Antibody Fv variants against a Nocardia phosphopantetheine-binding protein

Target, the phosphopantetheine-binding protein from Nocardia: MSERSLSGTAAETIVREALRGFADEAQIRGIEPDEPIREILELDSIDYLTFVERVSAALGERIDEEQYPPVATIRSWTQLVGEMGGGPGDQAPADGDR

Starting Fv, numbered sequentially along each chain: VH: QVQLQESGPGLVKPSETLSLTCTVSGGSSPDDVELLGWIRQPPGKGLEWIGSIFNGRRTFYNPSLKSRVTISVDTSKNQFSLKMNSMTAADTAVYYCARETFFYYFSDSERRKELKSYWGQGTLVTVSS VL: QSALTQPPSVSGAPGQRVAISCTGSSANIGAGDSVHWYQQLPRTAPKLLIYGNSNRASGVPDRFSGSQSGTSASLVITGLQPEDEADYFCQSAEFIDQNTVFGTGTKVTVL

This is the structural model for those sequences.
Amino acid sequence: MSERSLSGTAAETIVREALRGFADEAQIRGIEPDEPIREILELDSIDYLTFVERVSAALGERIDEEQYPPVATIRSWTQLVGEMGGGPGDQAPADGDR
Amino acid sequence: QVQLQESGPGLVKPSETLSLTCTVSGGSSPDDVELLGWIRQPPGKGLEWIGSIFNGRRTFYNPSLKSRVTISVDTSKNQFSLKMNSMTAADTAVYYCARETFFYYFSDSERRKELKSYWGQGTLVTVSS
Amino acid sequence: QSALTQPPSVSGAPGQRVAISCTGSSANIGAGDSVHWYQQLPRTAPKLLIYGNSNRASGVPDRFSGSQSGTSASLVITGLQPEDEADYFCQSAEFIDQNTVFGTGTKVTVL
Repeated sequence: MSERSLSGTAAETIVREALRGFADEAQIRGIEPDEPIREILELDSIDYLTFVERVSAALGERIDEEQYPPVATIRSWTQLVGEMGGGPGDQAPADGDR
Repeated sequence: QVQLQESGPGLVKPSETLSLTCTVSGGSSPDDVELLGWIRQPPGKGLEWIGSIFNGRRTFYNPSLKSRVTISVDTSKNQFSLKMNSMTAADTAVYYCARETFFYYFSDSERRKELKSYWGQGTLVTVSS
Repeated sequence: QSALTQPPSVSGAPGQRVAISCTGSSANIGAGDSVHWYQQLPRTAPKLLIYGNSNRASGVPDRFSGSQSGTSASLVITGLQPEDEADYFCQSAEFIDQNTVFGTGTKVTVL
């Protein structure tokens, strides 16, 4: 059983960078780990899907709706990203497909 | 100057599979958020969403049609397609493809979000013996 | 999962105000789904008019405005013009739950 996870710092960076454009950079850096990001940033469904697809692209992993954290926070998404980051290359399409 | 054009058969026999293709020409930047969709309109009636594909990777389908619909993308040809199985007379409609994008931009030192929407001309598909 | 309900028709004289309601439920508009509005001129494809409840699409005159409250949305046309004679459709756009639905449509007649 071989599985690799991203560091917590690397996972959090992916999550915060996926919020680019929804607030200024200082506001994104200042979001507390347990704040509900959909509410505080007023993300509609397209905005939230955009965030998810940015996370998915950074991981190279598909994220199904069943996997979304029940409450979207920096902490809950960082935890998911960290767990999903084990399994490089084999599970993602090659970048040349883009 | 984004243009969409539907192509495919205008006549389909009952129980057969409809295959339509939408060719997208023009378009912009890799930073776009993109939603590609299929919508139909029976003659003289309203619009019905069939399904969409988000950023070429995630599909969403109308639950009432989901069991017989597949949407796919061919990025090398700038095309996306609709397959609909088990066609019946009730499926006779004009079929539209559409492209919607969201853009973030700055105007007067404020961030703004803009949706742009482009539709094909539509193609009539008649289901008849 | 039902279509959003719109009046089948509304009418007004040139220069008047007409309003088109779009009634949903607590499961769509009432849950915060964005509402879009489309104009469809005879024998043409629909054209986006309003998105995100109240934002006008590029090139749409400011006599068109949209709003949302509770489980309903509204499109208002002020200063009605002959070219506004068309069918109008609302759309509830929530993709995560796959609840993207159109309204039943409203024909606007300019008298």

All structures and effects on binding here are computational predictions, not measurements.

Variant 1. Heavy-chain F60Y/F102M is predicted to be deleterious. In the starting design, heavy-chain F60 lies against target L49 and E65, and F102 against target I46. The variant cannot be placed reliably, so its contacts offer no explanation. The starting design remains the incumbent.

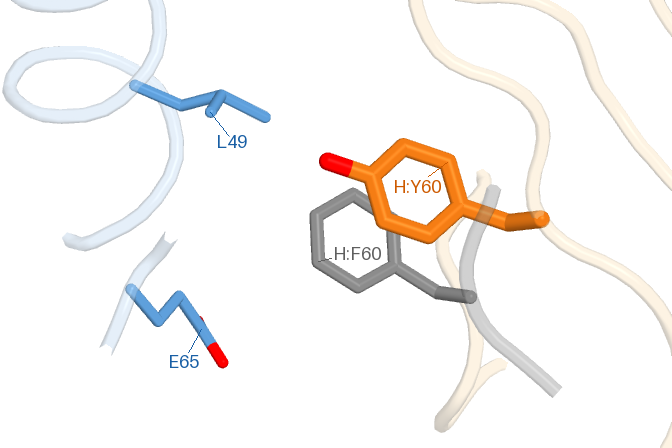
Heavy-chain F60Y beside target L49 and E65, with the old side chain gray, the new one orange and target residues blue. Dashes in these pictures mark polar contacts in a single prediction; the text goes by what most predictions agree on, which may be fewer bonds.

Variant 2. With heavy-chain R111D and light-chain F95L, predicted affinity is lower. R111 rests on target G21 and F22, and F95 on target I46. The new binding mode is uncertain, though an added carboxylate may suit this acidic target poorly. Neither mutation is kept.

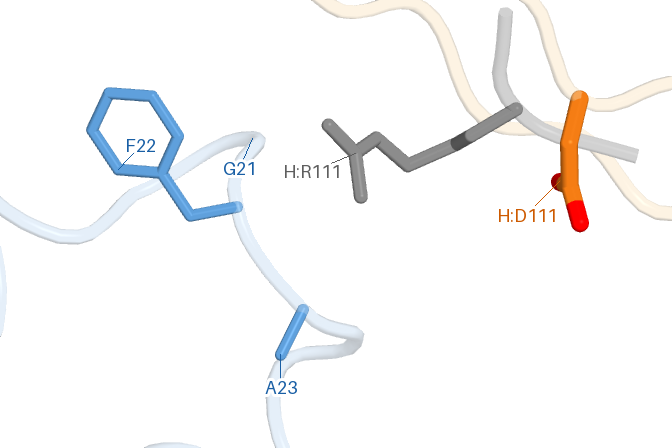
Heavy-chain R111D near target G21, F22 and A23, with the variant overlaid on the earlier pose.

Variant 3. Heavy-chain F54Y with light-chain S34Q/F95W is predicted to be neutral. Y54 keeps the ring's contacts with target I46, L49 and E53 and now hydrogen-bonds to target T50. W95 leaves target I46 for R38, S45 and Y48, while Q34, like the serine, only grazes target D44. Light-chain I96 loses target L49, so gains and losses may cancel. The incumbent stays.

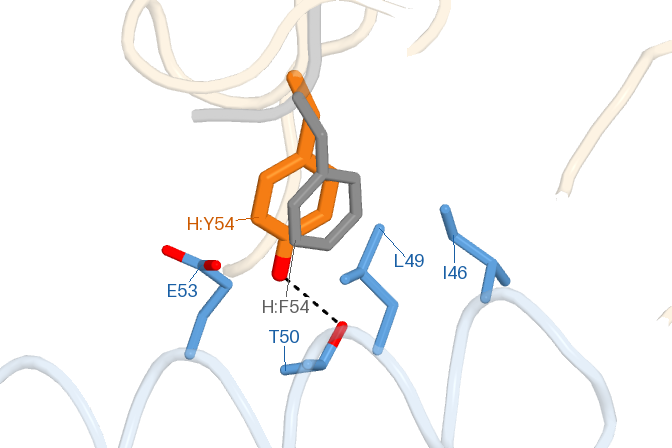
Heavy-chain F54Y among target I46, L49, T50 and E53.

Variant 4. Heavy-chain R111I with light-chain F95W is predicted to be tolerated, with no real gain. I111 covers target G21 and F22 and reaches A23, suggesting that this contact needs no positive charge. W95 stays on target I46 and adds a backbone hydrogen bond to target S45. The pair is not carried forward.

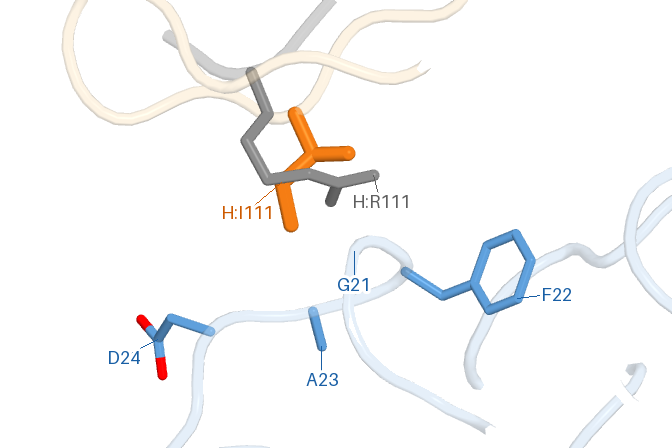
Heavy-chain R111I alongside target G21, F22, A23 and D24.

Variant 5. Heavy-chain F102S/Y104D ranks far worse. The mutations remove the ring on target I46 and the tyrosine that contacts target F22 and hydrogen-bonds to D47. No dependable pose emerges, but losing nonpolar surface while bringing an acid near target D47 is a plausible cause. The incumbent is unchanged.

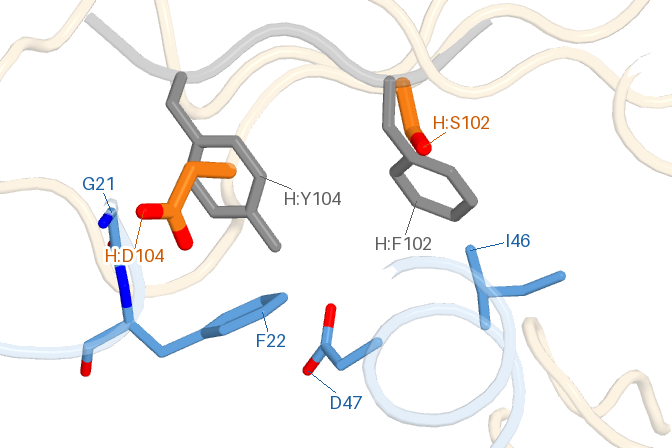
Heavy-chain F102S/Y104D near target G21, F22, I46 and D47, with the variant overlaid on the earlier pose.

Variant 6. Heavy-chain F106G with light-chain I96T/D97T is predicted to be advantageous. I96 gives up its contacts with target S45, Y48, L49 and Y68, and none of the new residues touches the target consistently. Elsewhere, light-chain D33 gains hydrogen bonds to target S45, while light-chain F95 loses target I46. The benefit may be indirect, through loop shape or reduced negative charge, and cannot be assigned to one mutation. This becomes the incumbent.

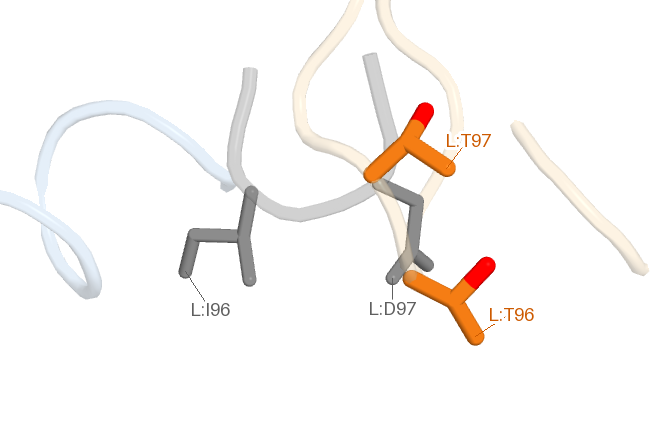
Light-chain I96T/D97T, with the old binder overlaid on the new pose and no target residue close enough to draw.

Variant 7. Predicted affinity is higher with heavy-chain R58T/R111K. T58 gives up a salt bridge to target E65 and a hydrogen bond to target Y68. K111 keeps only target G21, where arginine also reached F22 and A23 and made backbone hydrogen bonds. These losses do not explain the gain, but new contacts elsewhere may: heavy-chain K113 meets target I46, and light-chain F95 and Q98 meet target E39 and Y48, respectively. Both mutations join the incumbent.

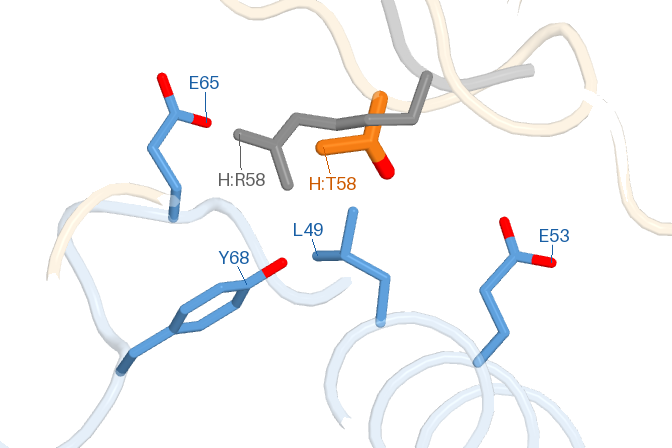
Heavy-chain R58T near target L49, E53, E65 and Y68.

Variant 8. Heavy-chain Y104I with light-chain A93G is predicted to be severely damaging. I104 touches target F22 and T50 but cannot make the tyrosine's hydrogen bonds to target D47 and T50. G93, like the alanine, only brushes target S45. The missing hydroxyl is the likelier cause, although glycine could also loosen CDR-L3. The incumbent stands.

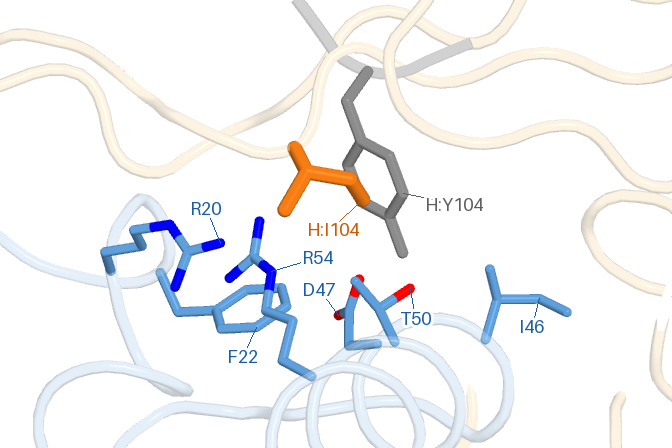
Heavy-chain Y104I amid target R20, F22, I46, D47, T50 and R54.

Variant 9. Heavy-chain K111N with light-chain F95L is predicted to be beneficial. The pose shifts, and N111 leaves target G21 as neighboring heavy-chain R112 engages target F22 and its backbone. L95 trades target R38 and E39 for nonpolar contact with L49 and a backbone hydrogen bond to S45. Heavy-chain F54 regains target I46, while light-chain D33 loses its bonds to target S45 but escapes the like charge of target D44. The result hints that aspartate, rather than leucine, was the liability in variant 2, though the background differs. This is the new incumbent.

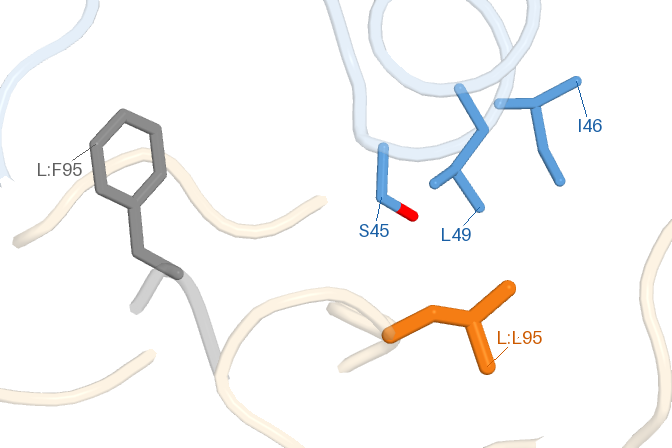
Light-chain F95L by target S45, I46 and L49, with the old binder overlaid on the new pose.

Variant 10. Combining heavy-chain F54E with light-chain E94Y lowers predicted affinity sharply. F54 sits against target I46, L49 and E53, while E94 forms a salt bridge with target R38 and touches S45. The variant's placement is unreliable, but a carboxylate beside nonpolar residues and another acid is probably unfavorable, as is losing the bridge. Both mutations are dropped.

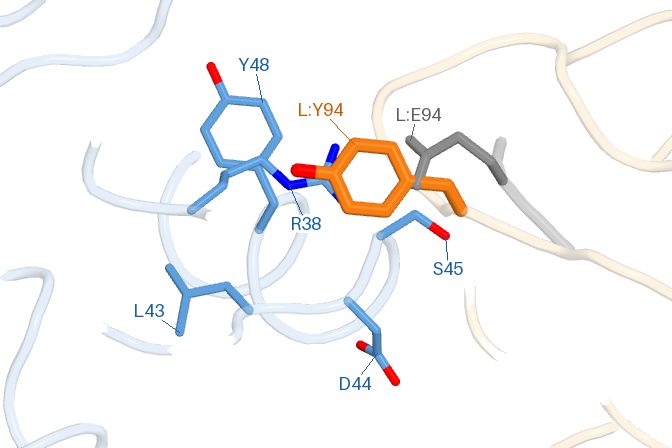
Light-chain E94Y near target R38, L43, D44, S45 and Y48, with the variant overlaid on the earlier pose.

Variant 11. Light-chain S34Q/E94L ranks much worse. The Fv adopts a different pose, with Q34 against target R20 and L94 against target R20 and R54. Since S34Q appeared in neutral variant 3, suspicion falls on the loss of the E94 salt bridge to target R38. The incumbent is retained.

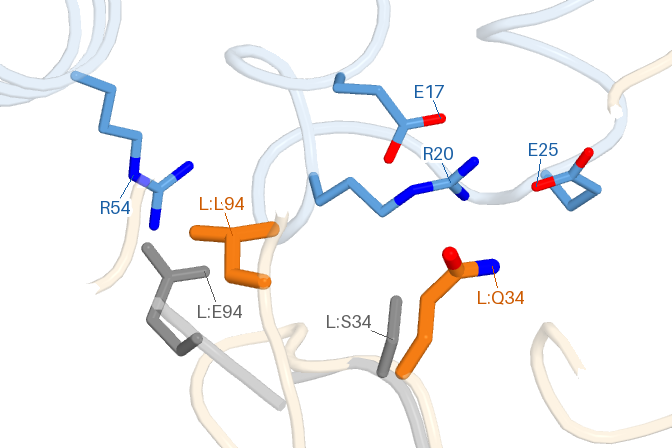
Light-chain S34Q/E94L near target E17, R20, E25 and R54, with the old binder overlaid on the new pose.

Variant 12. Heavy-chain Y104L with light-chain E94L/L95F is predicted to be strongly deleterious. The Fv relocates, putting L104 on target T9 and T13, L94 on target R20 and R54, and F95 on target I14 and E17. Leucines can supply neither the hydrogen bonds to target D47 and T50 nor the bridge to target R38, which may be why the pose is lost. Nothing is carried forward.

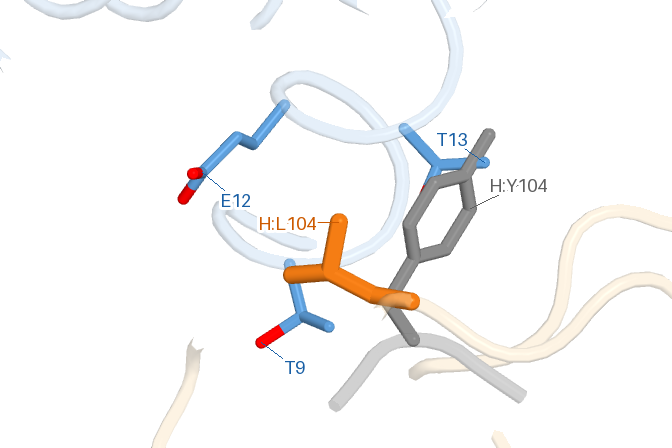
Heavy-chain Y104L near target T9, E12 and T13, with the old binder overlaid on the new pose.

Variant 13. For heavy-chain N55T/R112N, predicted affinity is far lower. In the incumbent, N55 hydrogen-bonds to target E53, and R112 pairs with target D47 while bonding to the backbone of target F22, L41 and E42. The variant binds in another pose, with T55 just reaching target A58 and N112 making no stable contact. Asparagine, short and uncharged, probably cannot replace the arginine's network. The incumbent holds.

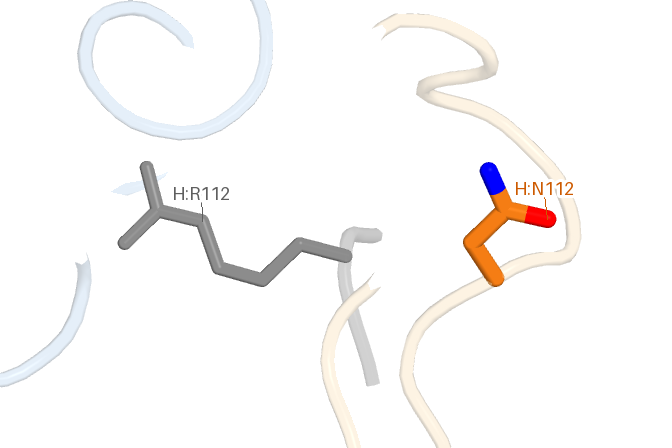
Heavy-chain R112N, with the old binder overlaid on the new pose and no target residue close enough to draw.

Variant 14. Heavy-chain Y104H/K113Y is predicted to be highly damaging. H104 retains target F22 and the hydrogen bond to D47, but touches T50 without bonding to it. Y113 replaces the lysine's salt bridges to target D44 and D47 with contact to both and a hydrogen bond to D44, and loses target I46. A neutral ring likely compensates these acids poorly, though either mutation could be responsible. Neither is adopted.

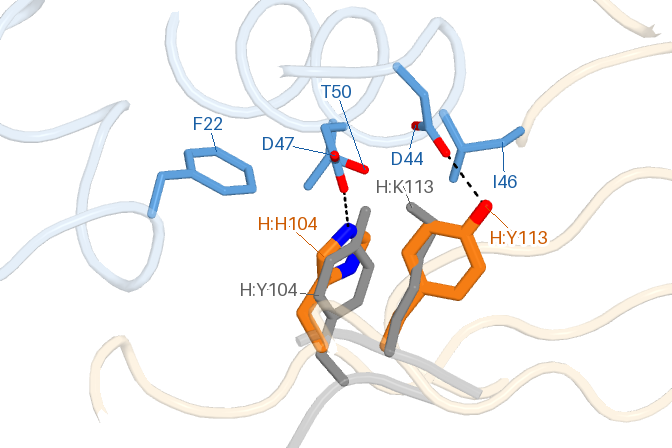
Heavy-chain Y104H/K113Y among target F22, D44, I46, D47 and T50.

Variant 15. Heavy-chain F102M/R112I with light-chain Q98Y ranks far below the incumbent. In a shifted pose, Y98 hydrogen-bonds to target R38 and spreads over target S45, Y48, L49, E65 and Y68, where glutamine only skimmed E65. However, M102 leaves target I46, I112 loses the arginine's whole network, and heavy-chain N55 separates from target E53. These losses appear to outweigh the new aromatic contacts, and the variant is set aside.

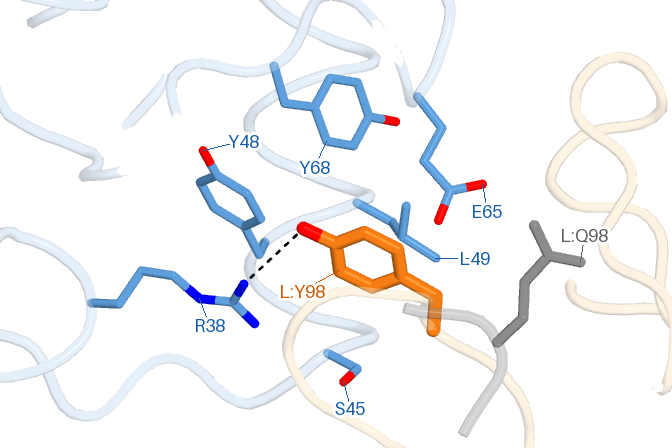
Light-chain Q98Y by target R38, S45, Y48, L49, E65 and Y68, with the old binder overlaid on the new pose.

Variant 16. Heavy-chain V33T/R57H with light-chain E94P brings a large drop in predicted affinity. T33 sits closer against target T50, but H57 loses the salt bridge to target E53 and P94 the one to target R38. The pose shifts, and heavy-chain N55 no longer bonds to target E53. Removing charge pairs from both chains probably costs more than the threonine adds, and the incumbent remains.

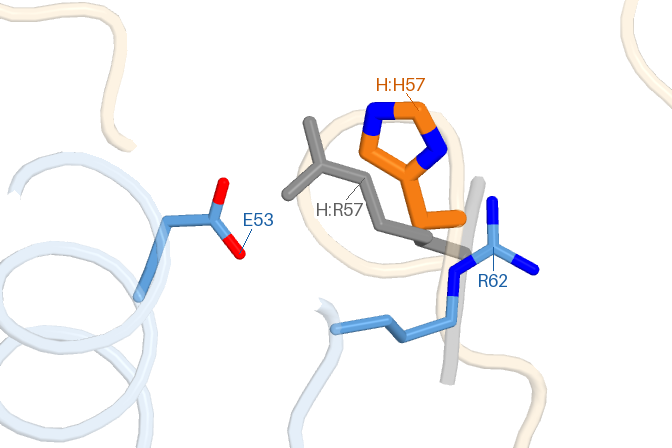
Heavy-chain R57H near target E53 and R62.

The best design is variant 9, carrying heavy-chain R58T/F106G/R111N and light-chain F95L/I96T/D97T. It ranks far better than the start, and its interface is predicted with confidence.

Final Fv: VH: QVQLQESGPGLVKPSETLSLTCTVSGGSSPDDVELLGWIRQPPGKGLEWIGSIFNGRTTFYNPSLKSRVTISVDTSKNQFSLKMNSMTAADTAVYYCARETFFYYGSDSENRKELKSYWGQGTLVTVSS VL: QSALTQPPSVSGAPGQRVAISCTGSSANIGAGDSVHWYQQLPRTAPKLLIYGNSNRASGVPDRFSGSQSGTSASLVITGLQPEDEADYFCQSAELTTQNTVFGTGTKVTVL

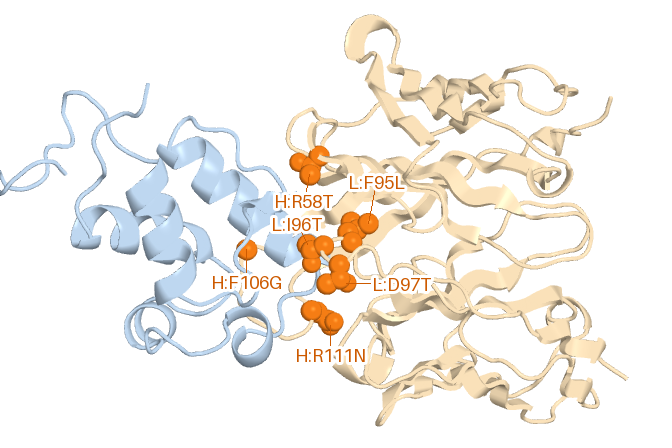
The final complex, with the target pale blue, the binder pale orange and side chains that differ from the start as orange spheres.

The predictions favor a binder that covers target I46 and L49 with nonpolar side chains and matches the surrounding charges. Aromatic heavy-chain F54, F60 and F102, with light-chain L95, provide the cover. Heavy-chain R112 and K113 supply long cations for target D47, with K113 also reaching D44, and heavy-chain R57 and N55 engage target E53. Heavy-chain Y104 offers a ring for target F22 and a hydroxyl for D47 and T50. Target R38 is best met by acidic light-chain E94, helped by a hydrogen bond from light-chain T96.

Heavy-chain 58 and 111 do not appear to need arginine, and small or polar residues serve there and at heavy-chain 106 and light-chain 97. The predictions disfavor acids at heavy-chain 54, 104 and 111, and replacing heavy-chain F102, Y104, R112, K113 or light-chain E94, even when new contacts form elsewhere. Because every variant combines mutations, these preferences are inferences, best supported at heavy-chain 104 and light-chain 94, where several different replacements all accompany large predicted losses.